# A minibinder against a CinA C-terminal domain-containing protein

The target is a CinA C-terminal domain-containing protein from Bacteroidota.

Target sequence: MKQKANELIRRMQTDGLTLVLAESMTCGLAAMKLSSCIGVSDVLTASVVCYTPEAKMQLLNVKQTSIQRYTCESTEITHQMVLNLSKLVKANIYAAVTGLASSNGSETKDKPVGTVFYAIRYRNKTHDFRKVFRGSPLEIKKKAAVGLFTLILNLIREEG

Starting binder: SNSLTIEKERLENLVMVTLTITTPKGKNKAILILAAKKDKDVDVKVLFDPEKGKILALEIKIS

This is the structural model for those sequences.
Amino acid sequence: MKQKANELIRRMQTDGLTLVLAESMTCGLAAMKLSSCIGVSDVLTASVVCYTPEAKMQLLNVKQTSIQRYTCESTEITHQMVLNLSKLVKANIYAAVTGLASSNGSETKDKPVGTVFYAIRYRNKTHDFRKVFRGSPLEIKKKAAVGLFTLILNLIREEG
Amino acid sequence: SNSLTIEKERLENLVMVTLTITTPKGKNKAILILAAKKDKDVDVKVLFDPEKGKILALEIKIS
Repeated sequence: MKQKANELIRRMQTDGLTLVLAESMTCGLAAMKLSSCIGVSDVLTASVVCYTPEAKMQLLNVKQTSIQRYTCESTEITHQMVLNLSKLVKANIYAAVTGLASSNGSETKDKPVGTVFYAIRYRNKTHDFRKVFRGSPLEIKKKAAVGLFTLILNLIREEG
Repeated sequence: SNSLTIEKERLENLVMVTLTITTPKGKNKAILILAAKKDKDVDVKVLFDPEKGKILALEIKIS
């Protein structure tokens, strides 16, 4: 976990890139892991933790009709979160993460516990990702954070 | 009408800024987590729409 966070921070620091996060299911864990890295102050502008549907609507301007249609843990909501985050805070890279670390009633056969949705916006392009992790709720949250760092790092390398 | 409360707390090199939107129906919170060295101040300015109860913009300064 810490190795991937360090790798991301070092690469973004070298490239002069800043990062803003919107965290739901990781609940600040991604920012916390990044904060242990030397150079984080040059890279991480902010992480916005919006755990409830109401917080997503009021603070990230996610549409209530979209939550009703897709649920909070979905590609569509995660995509809206990152787009709206990019309108609120200035940075080079924006990322959002939602998902199911434990049972909450929204899981289905196609969206089991452990499903994580990412949206990453870089150079005015938004990329959506979906992963399924196994483990305890805490293990799933940790894996989701590492997955986020890995995906951001891969995009920088591909676009760079 | 709707209101916004901003509360700031520092823990080492992290600054947590709690944004609370209060409406007639209740309170909704979000937390900003900012990485700032101990000798830096964090200032967060929020453009808030009290009619809609929504945040329109955030400006974050670390100095």

All structures and effects described here come from computation, and none has been measured by experiment.

## The binder's pairing strand and its neighbours

The first step puts phenylalanine in place of the binder's Leu34, a strand residue resting against the target's Ala46. In the complex, this is predicted to be an affinity-neutral change. The ring reaches the target's Thr45 as well as Ala46, while binder Ile33 loses touch with target Val49. The extra bulk seems to bring no net benefit, and the starting binder remains the working design.

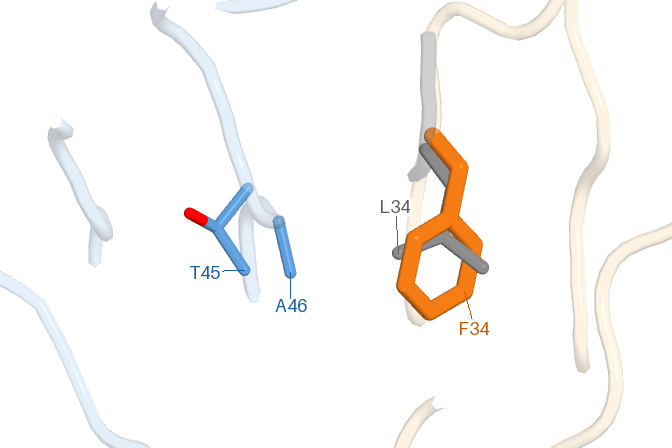
Phenylalanine in place of Leu34 beside target Thr45 and Ala46, with the old side chain gray, the new one orange and target residues blue. The close-ups each come from a single predicted structure, whose polar contacts are dashed; only those that persist from model to model count as bonds in the text.

Near the binder's C-terminus, the strand residue Ile62 has no lasting contact with the target. If we introduce lysine here, we see much tighter predicted binding, and the swap enters the working design. Lys62 hydrogen-bonds to the backbone of the target's Ser41 and Leu44, probably because its long side chain can deliver an amino group to exposed carbonyls. Binder Asn13 also bonds to the backbone of target Ser35. The gain comes although binder Leu19 and Ile21 leave target Leu59, and Ile55 loses a bond to target Asn61.

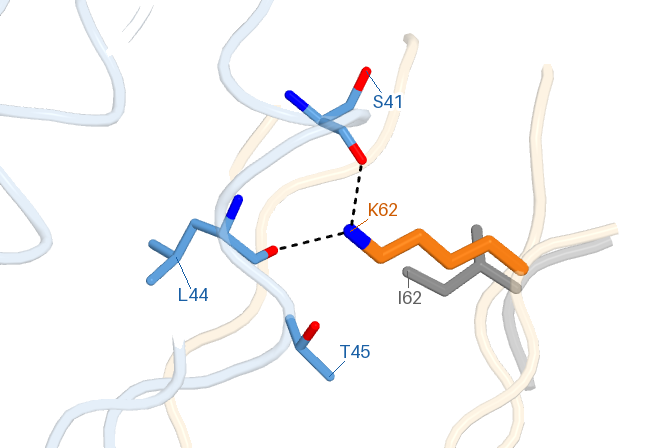
Lysine in place of Ile62, with target Ser41, Leu44 and Thr45.

Next comes proline in place of Ala35, which ends the binder strand that pairs with the target and touches the target's Val40. This binder is a stronger predicted hit than the working design and replaces it. Pro35 meets target Val40, Ser41 and Leu44, and Lys62 now also engages target Thr45, though the Asn13 bond disappears. The compact ring likely fills this corner better and may steady the strand's end.

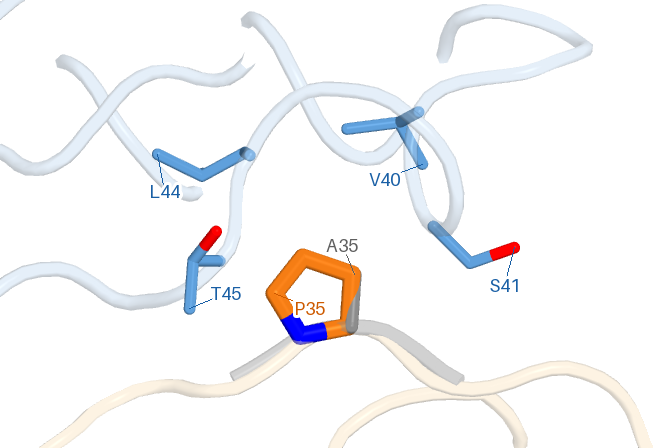
Proline in place of Ala35, with target Val40, Ser41, Leu44 and Thr45.

Valine is tried in place of Gly53, on the binder's C-terminal strand, where it only brushes the target's Gln58. Predicted binding is essentially unchanged, so glycine stays. Val53 settles against Gln58 while binder Asn28 stops leaning on that residue, suggesting that one contact is simply traded for another.

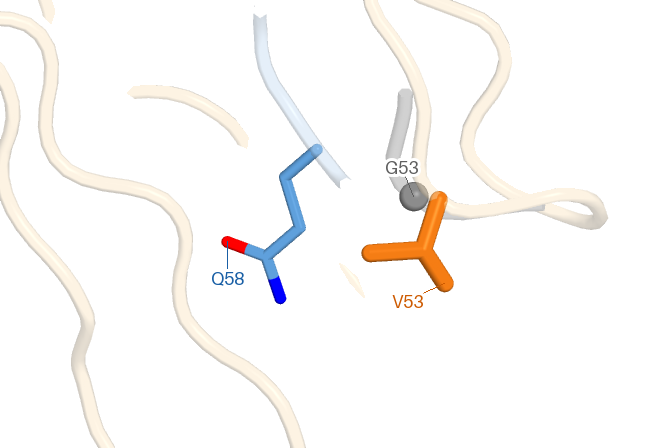
Valine in place of Gly53, with target Gln58.

Back on the pairing strand, valine goes in place of Leu32, which lies against the target's Val48. The variant is computed to be affinity-neutral and is not kept. Val32 holds the same contact, while binder Asn13 regains its bond and Ile33 leaves target Gly28. A smaller aliphatic group apparently covers Val48 well enough.

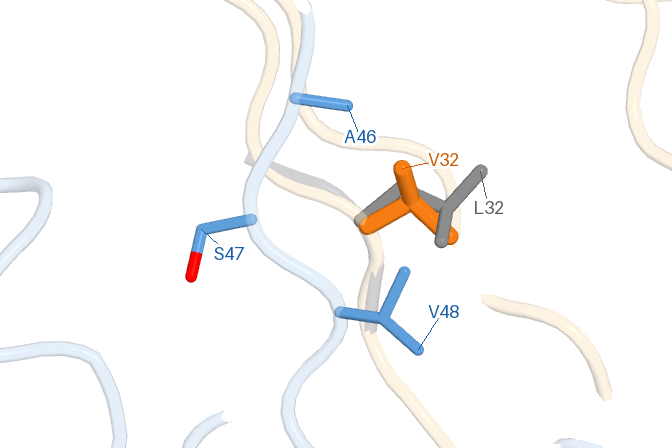
Valine in place of Leu32, with target Ala46, Ser47 and Val48.

The binder's Ile33 touches the target's Gly28, Ala31 and Val49 and forms a main-chain hydrogen bond with Ser47. With valine in its place, modelled binding holds steady, and the working design stands. Val33 keeps only the Ala31 contact and the Ser47 bond, while binder Ile55 bonds again to target Asn61. Backbone pairing may matter more here than side-chain reach.

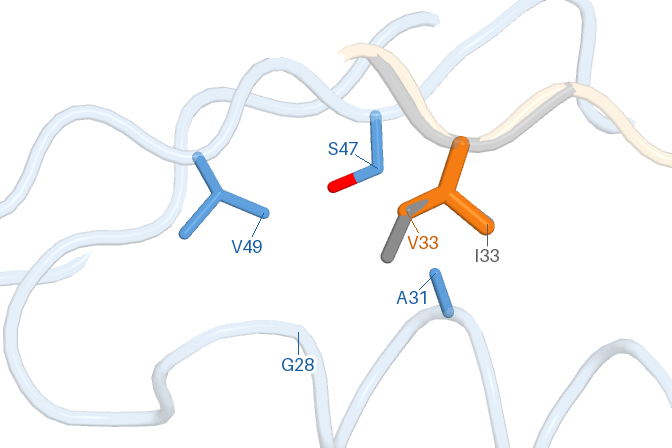
Valine in place of Ile33, with target Gly28, Ala31, Ser47 and Val49.

The following step sets histidine in place of Lys37, a binder loop residue that forms a salt bridge with the target's Asp42. The result is a comparable predicted hit, and lysine is retained. His37 hydrogen-bonds to target Ser41 instead, so one polar contact can apparently stand in for another here.

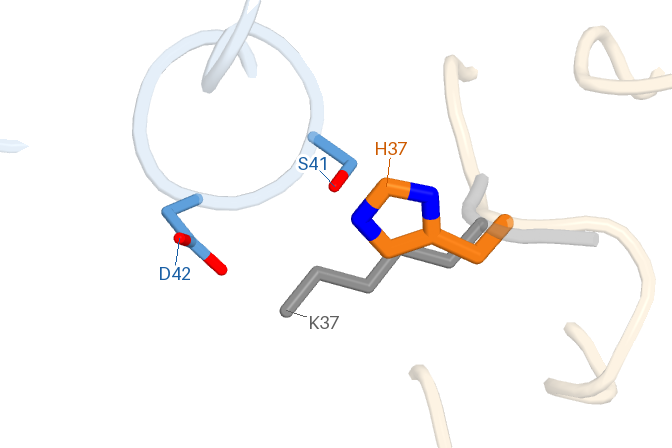
Histidine in place of Lys37, with target Ser41 and Asp42.

## Along the target's Thr45 to Val49 segment

Serine is put in place of Ile60, on the binder's C-terminal strand, where it sits against the target's Thr45. Predicted binding is weakened, and the swap is dropped. Ser60 scarcely reaches Thr45, and Lys62 loses its hold on target Leu44 and Thr45, although the Asn13 bond returns. Isoleucine probably both covers the target surface and helps position the nearby lysine.

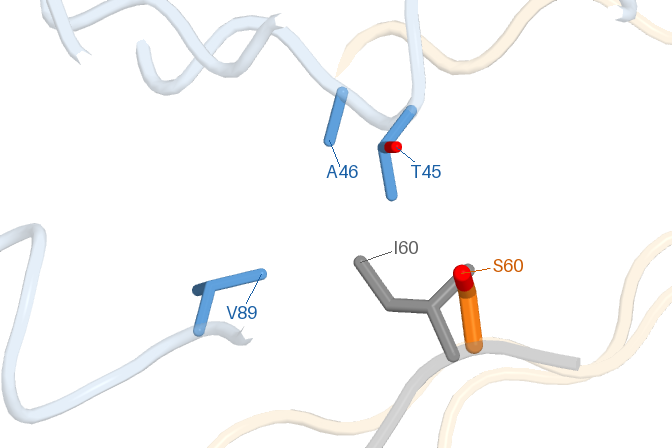
Serine in place of Ile60, with target Thr45, Ala46 and Val89.

Another step tries glutamine in place of Leu32, the binder's contact with target Val48. This is predicted to be a strongly affinity-reducing change and is discarded. Gln32 only grazes target Ser47 and Val48, and binder Ile33 loses target Val49, though Ile55 regains its bond to target Asn61. Since valine is tolerated, the likely problem is a polar amide facing a hydrophobic surface.

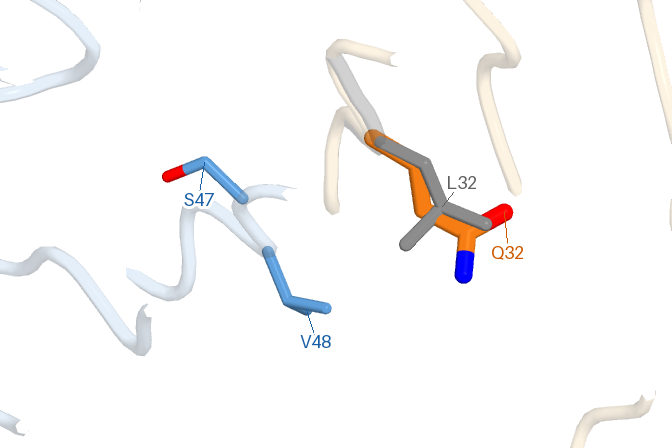
Glutamine in place of Leu32, with target Ser47 and Val48.

## Around the target's Gln58 and Leu59

Two swaps arrive together on the binder's C-terminal strand: phenylalanine in place of Lys54, which hydrogen-bonds to target Asn61, and methionine in place of Leu58, whose backbone bonds to that of target Leu88. With both, we see much looser predicted binding, and neither is kept. Phe54 lies against target Gln58 and Met58 against target Val89, but the old bonds vanish, as does the main-chain bond from binder Ile55 to Gln58. Nonpolar contact seems a poor substitute for them, though the blame cannot be assigned to either swap alone.

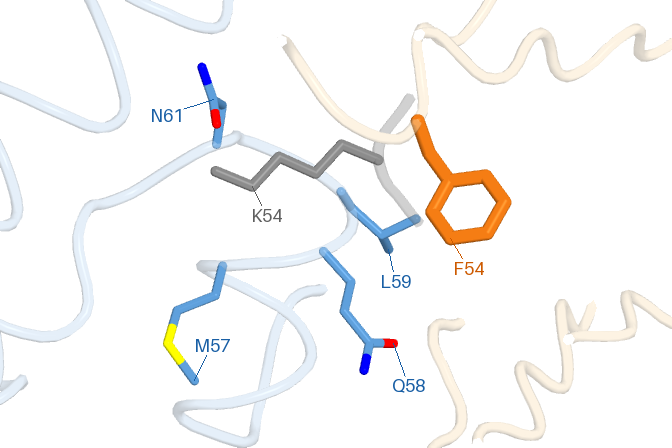
Phenylalanine in place of Lys54, with target Met57, Gln58, Leu59 and Asn61.

Methionine goes in place of Leu19, a binder strand residue in contact with the target's Leu59. This binder is predicted to be on a par with the working design, which stays as it is. Met19 meets the same leucine, as might be expected of a similarly sized hydrophobic side chain.

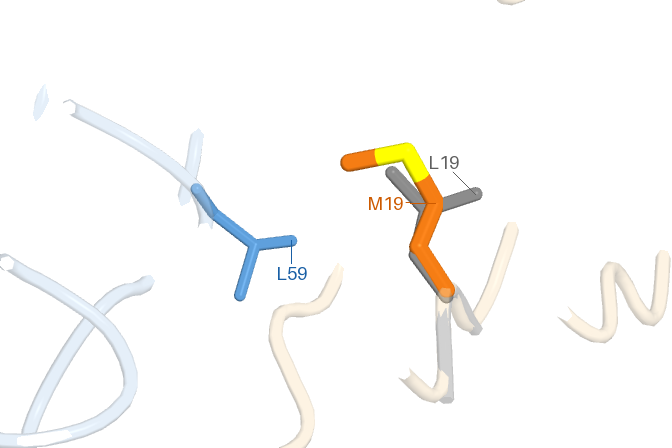
Methionine in place of Leu19, with target Leu59.

The next step combines methionine in place of Ile21, a binder strand residue touching target Gln58, with glycine in place of Ala36, a loop residue skimming target Ser41. Computed binding is greatly weakened, and the pair is set aside. Met21 still meets Gln58, but Gly36 has no stable contact. Binder Ile55 loses its main-chain bond to Gln58, and Lys62 lets go of target Thr45. Both swaps add flexibility, which may unsettle the interface, but their effects cannot be separated.

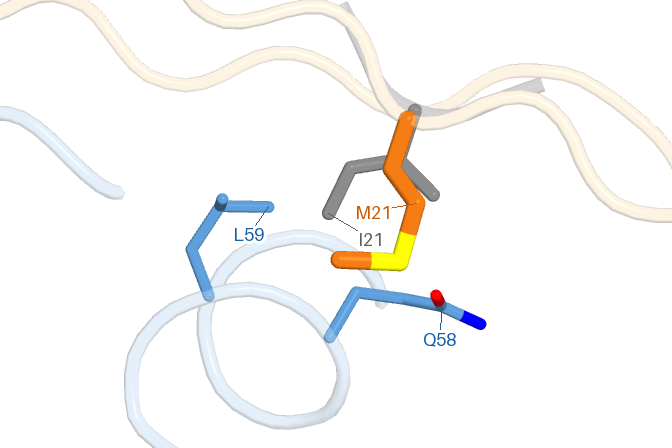
Methionine in place of Ile21, with target Gln58 and Leu59.

## The Ser41 corner and the Leu59 patch of the target

Lysine in place of Leu32, the binder's cover for target Val48, is paired with arginine in place of Lys62, which bonds to the target backbone at Ser41, Leu44 and Thr45. The variant is predicted to be sharply affinity-reducing and is not adopted. No reliable bound arrangement emerges, so new contacts cannot be described. A charge facing Val48 is a plausible cause, given the glutamine result, but arginine's own effect remains unknown.

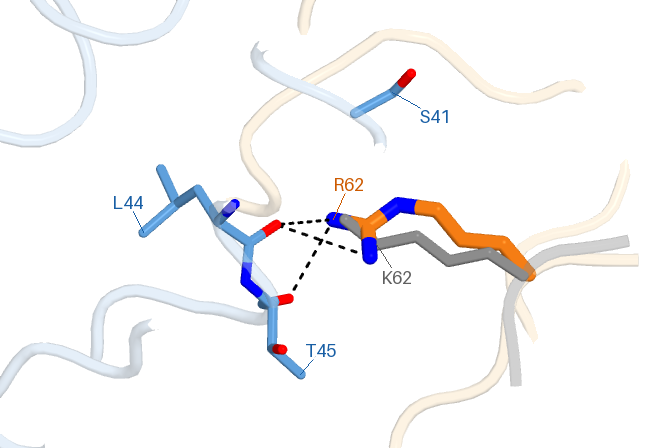
Arginine in place of Lys62, with target Ser41, Leu44 and Thr45.

Valine in place of Ala36, in the binder loop just within reach of target Ser41, comes with leucine in place of Ile55, which touches target Leu59 and shares a main-chain bond with Gln58. Introducing both gives tighter predicted binding, and they join the working design. Val36 still only skims Ser41, and Leu55 keeps the Leu59 contact without the Gln58 bond. Binder Asn28 and Lys62 lose hydrogen bonds to target Gln58 and Thr45, respectively, and Ile33 leaves target Gly28. The contacts do not explain the gain, and neither swap can be credited alone.

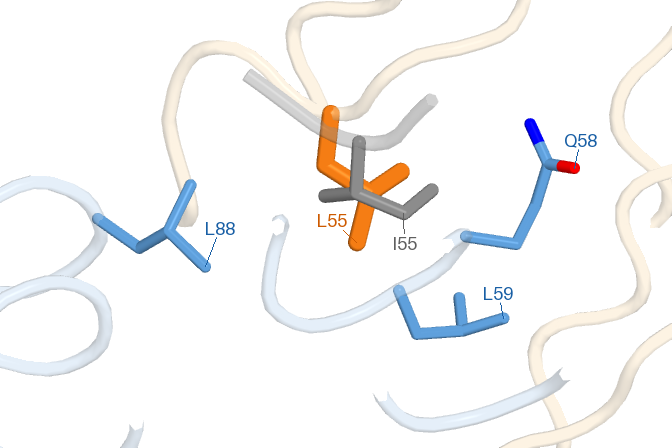
Leucine in place of Ile55, with target Gln58, Leu59 and Leu88.

Tyrosine is then tried in place of the binder's Val36, which lies at the fringe of target Ser41. It makes a weaker predicted hit, so valine stays. Tyr36 engages Ser41 no more closely, and binder Ile60 loses contact with target Val89, though Lys62 recovers its Thr45 bond. The large ring may disturb the fit without finding a surface of its own.

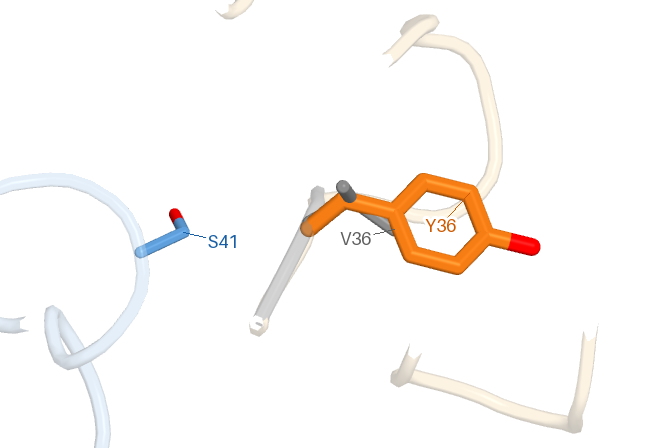
Tyrosine in place of Val36, with target Ser41.

Arginine goes in place of the binder's Pro35, which nestles among target Val40, Ser41 and Leu44. Predicted binding is severely weakened, and proline is retained. The complex can no longer be modelled with confidence. A long, charged side chain probably cannot fit a largely nonpolar corner that accepts alanine and favors proline.

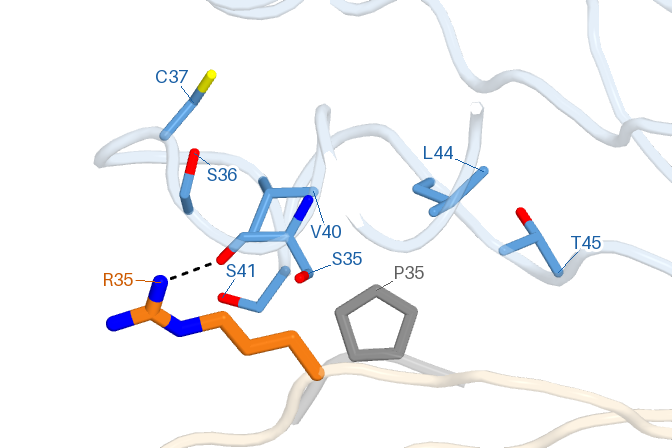
Arginine in place of Pro35, with target Ser35, Val40, Ser41, Leu44 and nearby residues.

Glutamate in place of Lys37, the binder's salt-bridge partner for target Asp42, is combined with phenylalanine in place of Leu55, which contacts target Leu59. Together they are predicted to reduce affinity and are left out. Glu37 loses the bridge and only brushes target Ser41. Phe55 touches target Gln58 and Leu59 and restores the main-chain bond to Gln58, but binder Ile21 leaves Leu59 and Ile60 leaves target Val89, amid other gains and losses. Repulsion from Asp42 or crowding by the ring could be responsible.

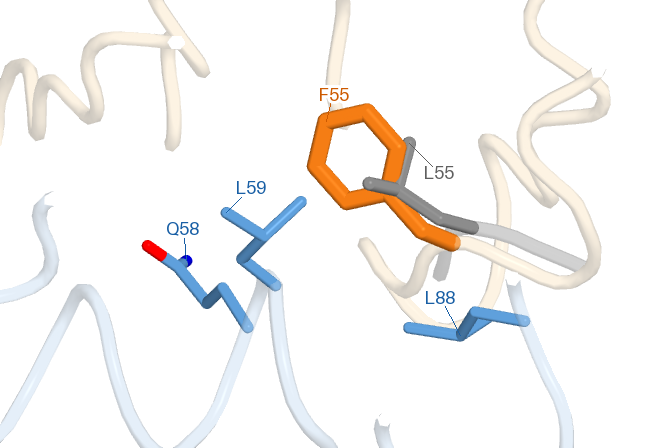
Phenylalanine in place of Leu55, with target Gln58, Leu59 and Leu88.

## What the target wants from a binder

The best design carries Pro35, Val36, Leu55 and Lys62. It is predicted to bind far better than the starting binder, with a confidently modelled interface.

Final binder: SNSLTIEKERLENLVMVTLTITTPKGKNKAILILPVKKDKDVDVKVLFDPEKGKLLALEIKKS

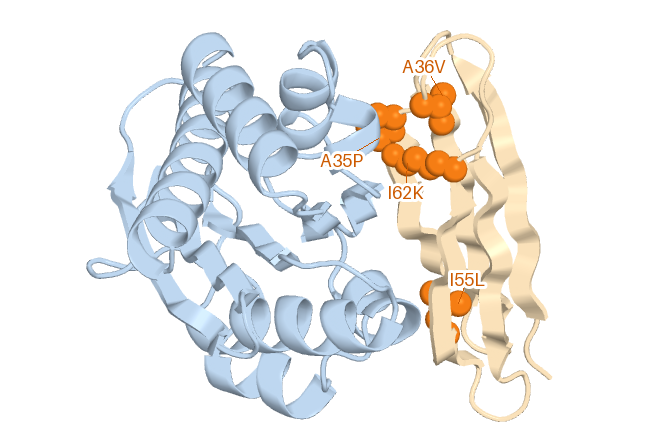
The final complex, with the target pale blue, the binder pale orange and side chains that differ from the start as orange spheres.

The predictions favor a binder that pairs with the target's strand, joining the backbones of binder Ile31 and Ile33 to target Val49 and Ser47. Binder position 32 needs a hydrophobic side chain over target Val48, with leucine or valine serving. Proline suits position 35, against target Val40, Ser41 and Leu44. Lysine at 62, the clearest single gain, bonds to the target backbone at Ser41 and Leu44, with Ile60 alongside covering target Thr45 and Val89.

On the other flank, the models favor nonpolar binder residues at 21, 30 and 55 around target Leu59, together with hydrogen bonds from binder Gly53, Lys54 and Leu58 to target Gln58, Met57 and Leu88. Binder position 36 does well with a modest side chain such as valine, and 37 accepts lysine or histidine.

The predictions argue against a polar residue at binder position 32, serine at 60, arginine at 35 and tyrosine at 36. Glycine at 36, glutamate at 37 and phenylalanine at 54 or 55 are also suspect, though they appear only in combined swaps. Added nonpolar contact alone, as at 34 and 53, brings no predicted gain.